The site on the chaperone ClpB from Bacillota posed a problem of mixed chemistry. Alanine and isoleucine side chains lay along a helix among lysines and a glutamate, with polar loops nearby. A binder had to cover the nonpolar surface while accommodating charged groups that are costly to remove from water.

Target sequence: MFYKPLNKEAITTIVDLLMKELNSRLKENKLKCTLTPRAKAFIAEEGFDPVYGARPLKRYLQKTVETLIAKIIIKDDPKPDTEFIVDEKNGELFVKGH

Starting minibinder, 90 residues: DEEEEDEEIAIKLIKRIFRRLANIFMRFAASGDDDDDDDLEVVIIRALLLFKLEVRRAGIGEEVKEIIKSFIKSLLRIVEAAAELKKKKQ

Folding the sequences together gives this model.
Amino acid sequence: MFYKPLNKEAITTIVDLLMKELNSRLKENKLKCTLTPRAKAFIAEEGFDPVYGARPLKRYLQKTVETLIAKIIIKDDPKPDTEFIVDEKNGELFVKGH
Amino acid sequence: DEEEEDEEIAIKLIKRIFRRLANIFMRFAASGDDDDDDDLEVVIIRALLLFKLEVRRAGIGEEVKEIIKSFIKSLLRIVEAAAELKKKKQ
Repeated sequence: MFYKPLNKEAITTIVDLLMKELNSRLKENKLKCTLTPRAKAFIAEEGFDPVYGARPLKRYLQKTVETLIAKIIIKDDPKPDTEFIVDEKNGELFVKGH
Repeated sequence: DEEEEDEEIAIKLIKRIFRRLANIFMRFAASGDDDDDDDLEVVIIRALLLFKLEVRRAGIGEEVKEIIKSFIKSLLRIVEAAAELKKKKQ
């Protein structure tokens, strides 16, 4: 019995689903959040644990992406219909233009 | 009359956020799980965000909104400072 880990495509699909749930909540206030392919790959790698699997992935996305966006909304008071594009650089997630 | 209505709405909003924050702290204190410390920051910031968006939609004057928004920013700074202090404790 040697097949256990989720493959990269499955993890990426889980990230897409979680982002869809986040965007459903953001839409109530006319906001939207999109991950670049680089950010998505980074989140999939950092949120996946070989020992615990993909279970921490939702918690990781909440602690990183959702918190990052929330801080910007609080500090900057963005206009309705603002789209947040989350990217990755040097092991850190950030919102482009911020 | 309109100023009095704005003040009543603002007071209700402020009481609501303090009640929500108190409930969050009470939940965390009852948990006793150290992993909940990270979740506490996330839950508090989410509550501040939802409050900010509620204030944005409120039918109150822009001057009152700016005062409340400044208060929310100050609360966020406190949360960020507390999280940074926790990182130094090992």

The binder met this site with its second and third helices. Each design made one substitution in the running best, initially the starting sequence, and was compared with it. All structures and changes in binding given here were predicted rather than measured.

The first design, Lys73Arg in binder helix 3, left predicted binding essentially unchanged. Lysine had rested against target Lys75, while arginine also reached target Ile74 and hydrogen bonded to the Lys75 backbone. The added contacts brought no evident advantage, and lysine was kept.

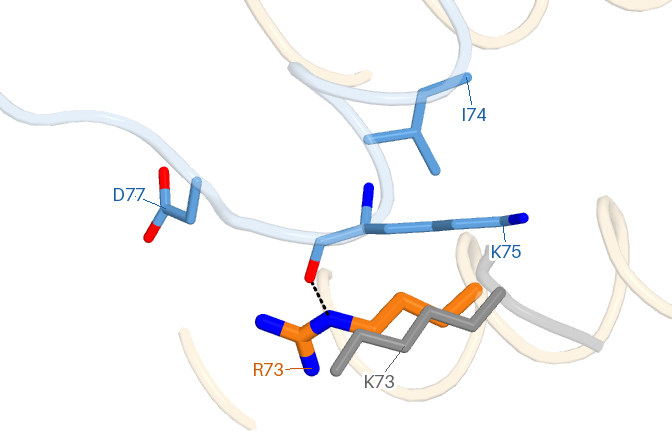
Lys73Arg is shown with the old side chain in gray, the new one in orange, and target Ile74, Lys75 and Asp77 in blue. In every panel, a dashed line is a polar contact in that particular model; a bond that most other predictions lack is treated as absent in the text.

Lys52Pro, in helix 2, was predicted to destabilize the complex and was dropped. The lysine had hydrogen bonded to the backbone of target Ile73 and Ile74 and formed a salt bridge with target Asp77. Proline lay against the isoleucines but lost those polar interactions. Lacking a backbone amide hydrogen, it probably also disturbed the binder helix.

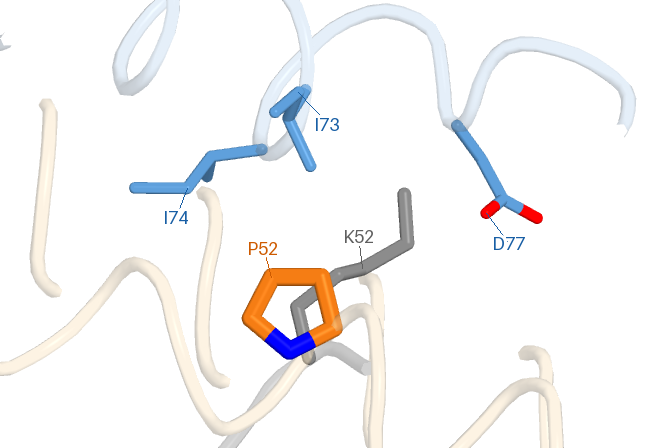
Lys52Pro is shown beside target Ile73, Ile74 and Asp77.

Glu80Asp, in helix 3, performed on a par with the running best in silico. The shorter acid traded a salt bridge with target Lys75 for one with target Lys71, suggesting that either lysine could serve as a partner. Glutamate stayed.

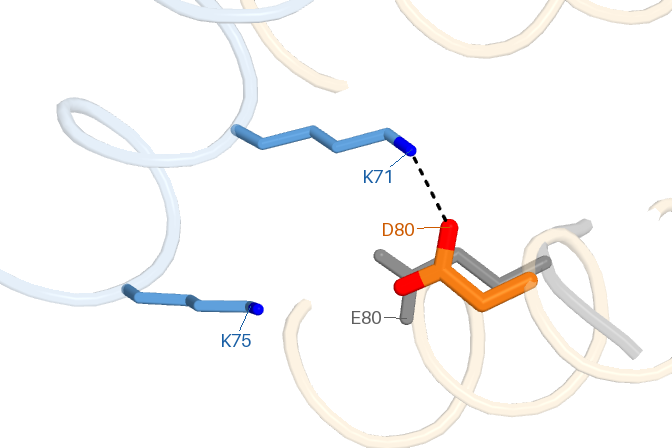
Glu80Asp is shown with target Lys71 and Lys75.

With Arg57Ala in helix 2, predicted binding was about the same, and the substitution was not kept. Arginine had only grazed target Asn29, and alanine made no lasting contact, so there was apparently little to lose.

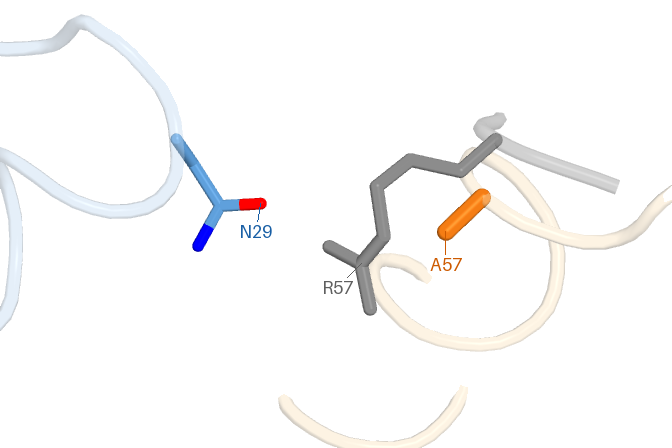
Arg57Ala is shown near target Asn29.

Arg46Pro, also in helix 2, underperformed in silico and was discarded. Arginine had paired with target Glu66 while sitting near the positive charge of target Arg25. Proline engaged neither, and a new salt bridge from binder Asp38 to target Arg59 did not compensate. Lost contact, helix strain or both could have been responsible.

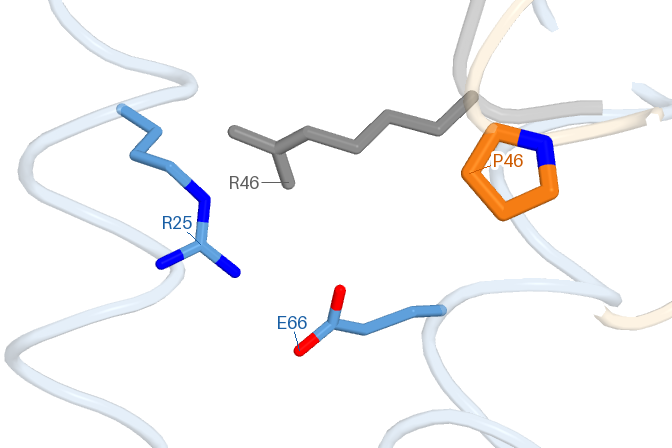
Arg46Pro is shown with target Arg25 and Glu66.

Ile72Trp, in helix 3, made predicted binding far weaker. Isoleucine had nestled against target Ile74, whereas the tryptophan design could not be placed reliably on the target. The large indole may not have fitted, though no dependable structure was available to confirm this. Isoleucine was retained.

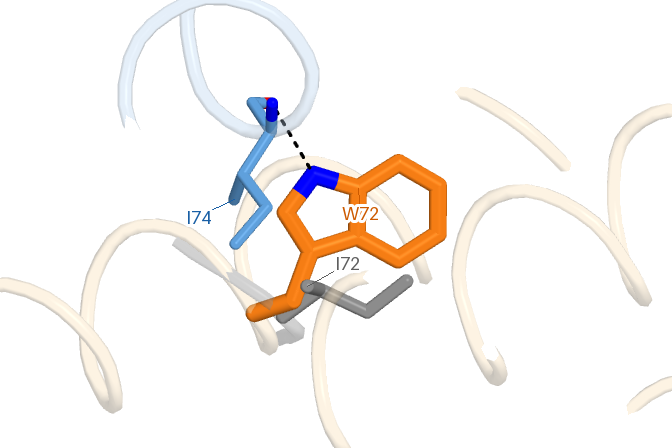
Ile72Trp is shown beside target Ile74.

Arg46Met was predicted to leave the stability of the complex about where it was. Methionine gave up the salt bridge to target Glu66, removed the like charge near target Arg25, and lay against target Glu66, Thr67 and Ala70. The bridge thus seemed replaceable, and proline's cost here more likely came from backbone strain or from leaving this surface uncovered. The running best kept arginine.

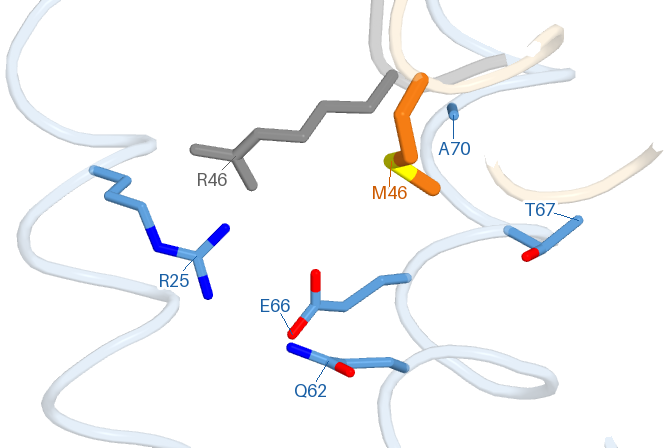
Arg46Met is shown among target Arg25, Gln62, Glu66, Thr67 and Ala70.

Arg57Gln roughly matched the running best in silico and was not adopted. Glutamine, like arginine, merely brushed target Asn29. Together with the alanine result, this suggested that the side chain mattered little in the starting design.

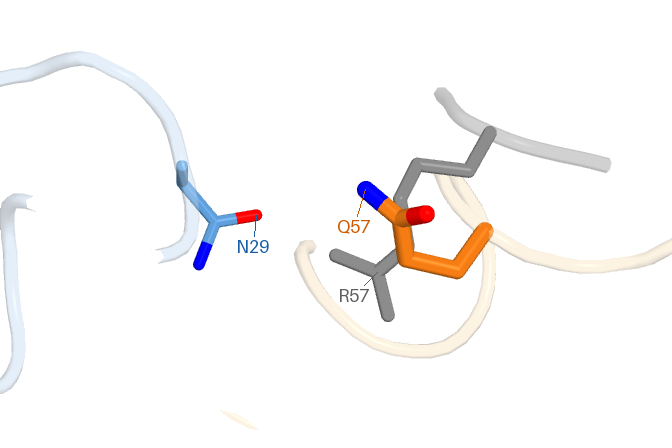
Arg57Gln is shown near target Asn29.

Lys69Pro, in helix 3, was predicted to destabilize the complex severely and was rejected. The lysine's salt bridge to target Asp77 vanished, and proline found no persistent partner. Binder Arg56 picked up a bridge to that aspartate without rescuing the design, so damage to the helix probably contributed as well.

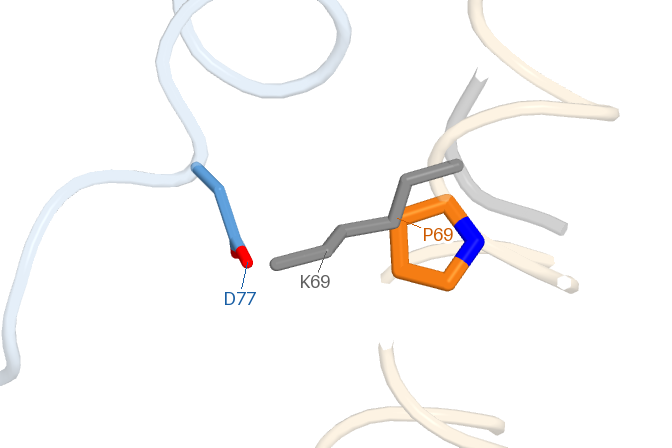
Lys69Pro is shown with target Asp77.

Asp39Pro, early in helix 2, had no appreciable effect on predicted binding and was not carried forward. Aspartate had made only glancing contact with target Arg59 and Lys63. Proline leaned on that lysine, and binder Asp38 gained a salt bridge to target Arg59. Proline is often tolerated near the start of a helix, where its missing amide hydrogen matters less, which may explain the result.

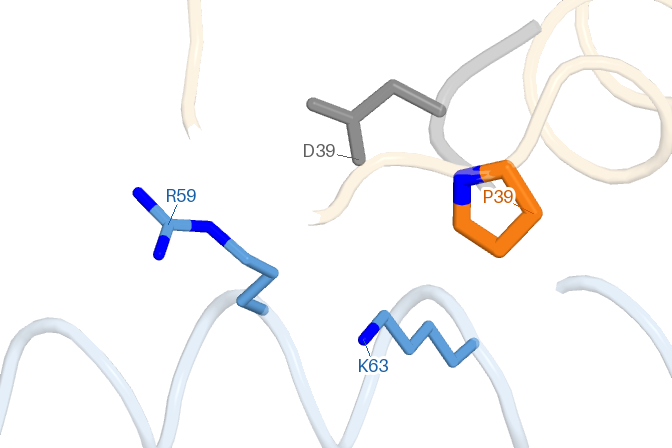
Asp39Pro is shown beside target Arg59 and Lys63.

Ile45Val, in helix 2, outperformed the starting design in silico and became the running best. Isoleucine had only skimmed target Thr67, Ala70, Lys71 and Ile74, while valine settled against Thr67, Ala70 and Lys71. Being one carbon smaller, it may have let the binder and target helices seat more closely.

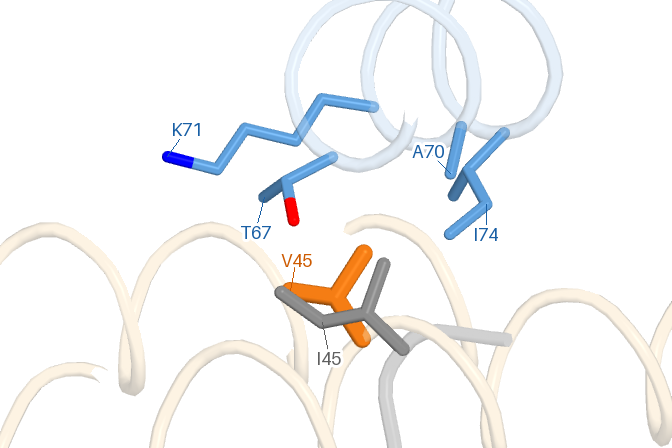
Ile45Val is shown with target Thr67, Ala70, Lys71 and Ile74.

Asn23Arg, made in helix 1 of the Val45 design, left predicted binding much the same. Neither side chain held any contact with the target. A salt bridge appeared elsewhere, between binder Asp38 and target Lys63, without evident benefit, and asparagine stayed.

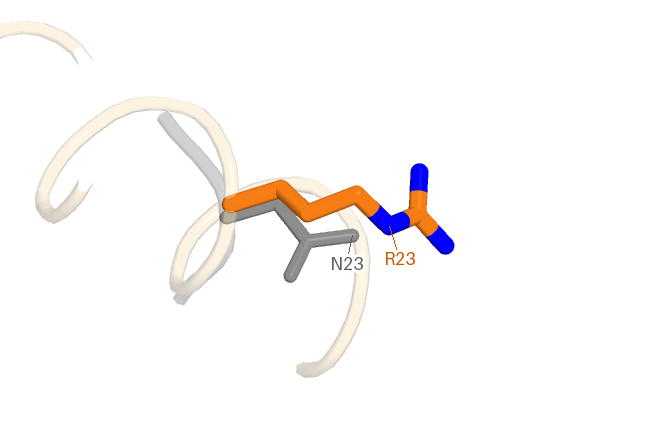
Asn23Arg is shown with no target residue close enough to be drawn.

For Leu76Glu, in helix 3, predicted binding was far weaker, so leucine was kept. Both side chains lay against target Lys71, Ile74 and Lys75, and the contacts alone did not explain the loss. Leucine probably suited the isoleucine and the hydrocarbon stems of the lysines, whereas glutamate partly buried a charge there without forming a salt bridge.

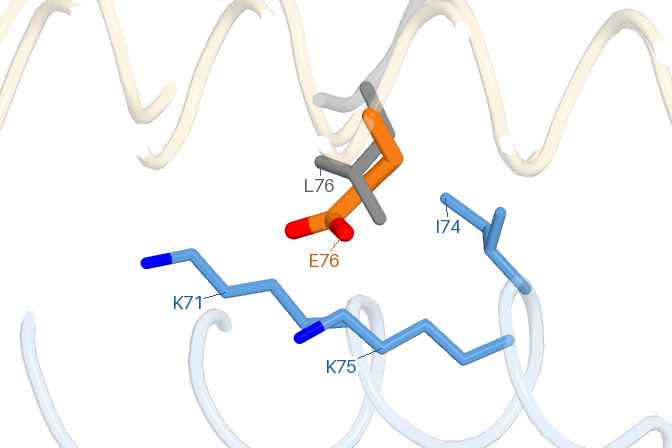
Leu76Glu is shown among target Lys71, Ile74 and Lys75.

Arg56Glu, a charge reversal in helix 2, came out about level with the running best in silico. A hydrogen bond to target Asn29 gave way to a like charge near target Asp77. Binder Lys52 also lost its hydrogen bonds to the backbone of target Ile73 and Ile74, resting against Ile74 instead. These polar contacts therefore appeared dispensable or readily offset. Arginine remained.

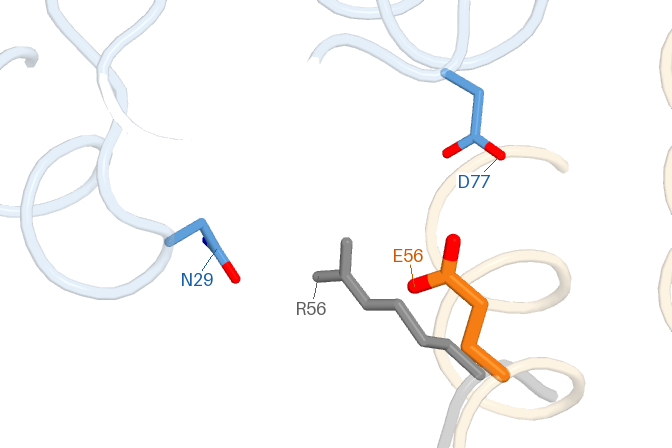
Arg56Glu is shown with target Asn29 and Asp77.

Lys52Pro, now tried with Val45 in place, underperformed by a wide margin in silico and was dropped. Lysine had again engaged target Asp77 and the backbone of target Ile73 and Ile74, but this time the proline design gave no trustworthy binding geometry. Helix disruption remained plausible, although it did not explain why the penalty had grown.

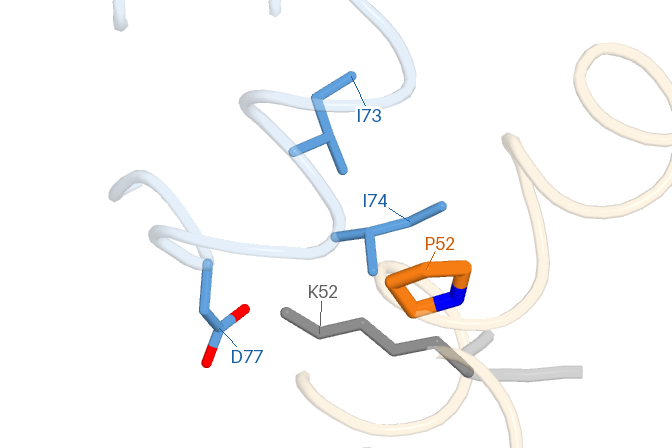
Lys52Pro is shown near target Ile73, Ile74 and Asp77.

Glu41Asn, in helix 2, weakened predicted binding and was not kept. The neutral, shorter asparagine lost the salt bridge to target Lys71, and binder Val45 came away from target Ala70. The ion pair may have helped hold this part of the helix against the target.

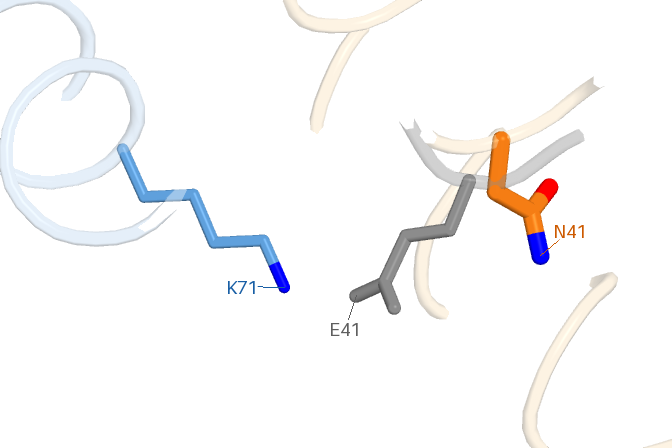
Glu41Asn is shown beside target Lys71.

Lys52Phe was predicted to stabilize the complex greatly and became the running best. Lysine's hydrogen bonds and salt bridge were replaced by an aromatic ring lying against target Ile73, Ile74 and Asp77. Nearby, the backbone of binder Leu53 gained a hydrogen bond to target Asn29, and binder Arg56 gained one to the backbone of target Pro78. Binder Val45 and Leu49 lost contact with target Ala70 and Ile74, respectively, and binder Arg46 came near target Arg25. The ring probably covered the isoleucines without the cost of dehydrating a charge. Proline had touched them too, but offered less surface and suited a helix poorly.

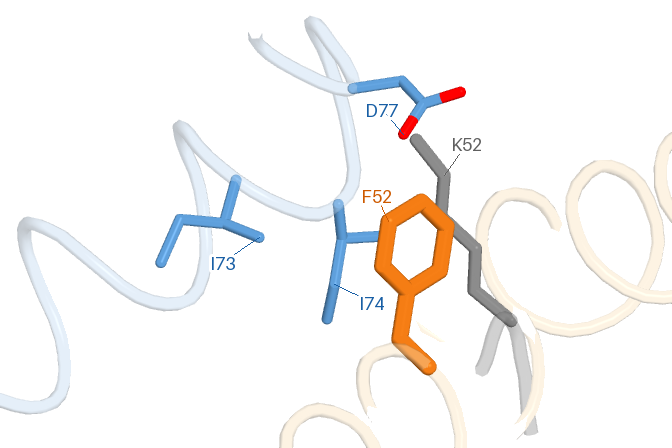
Lys52Phe is shown with target Ile73, Ile74 and Asp77.

The best design overall carried Ile45Val and Lys52Phe. It far outperformed the start in silico, and its interface was modelled with confidence.

Final sequence: DEEEEDEEIAIKLIKRIFRRLANIFMRFAASGDDDDDDDLEVVIVRALLLFFLEVRRAGIGEEVKEIIKSFIKSLLRIVEAAAELKKKKQ

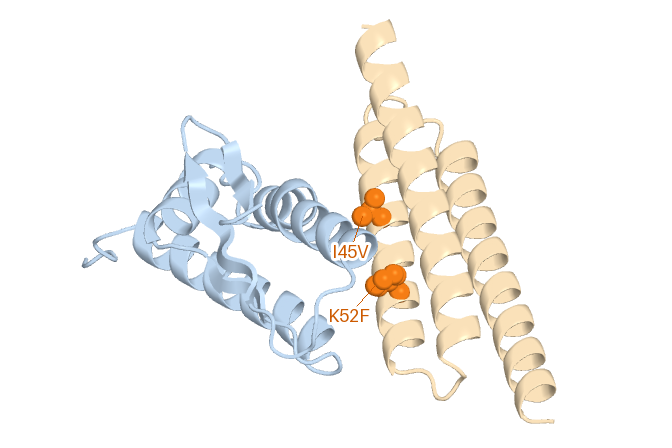
The whole final complex is shown with the target in pale blue, the binder in pale orange, and binder Val45 and Phe52 as orange spheres.

The predictions favored a nonpolar core presented by binder helices 2 and 3. It comprised a compact valine at position 45 against target Thr67 and Lys71, Leu49 against target Ala70 and Ile73, an aromatic ring at 52 over target Ile73 and Ile74, and aliphatic side chains at 72 and 76 around target Ile74. At the rim they favored an acid at binder position 41 for target Lys71. Either acid served at 80, and binder Lys69 paired with target Asp77, although only proline was tried in its place.

Binder positions 23, 39, 56, 57 and 73 tolerated the substitutions tried, and 46 accepted methionine, all before Phe52 was introduced. The predictions argued against proline within the binding helices at 46, 52 or 69, tryptophan's bulk at 72, a negative charge at 76, and loss of the acid at 41.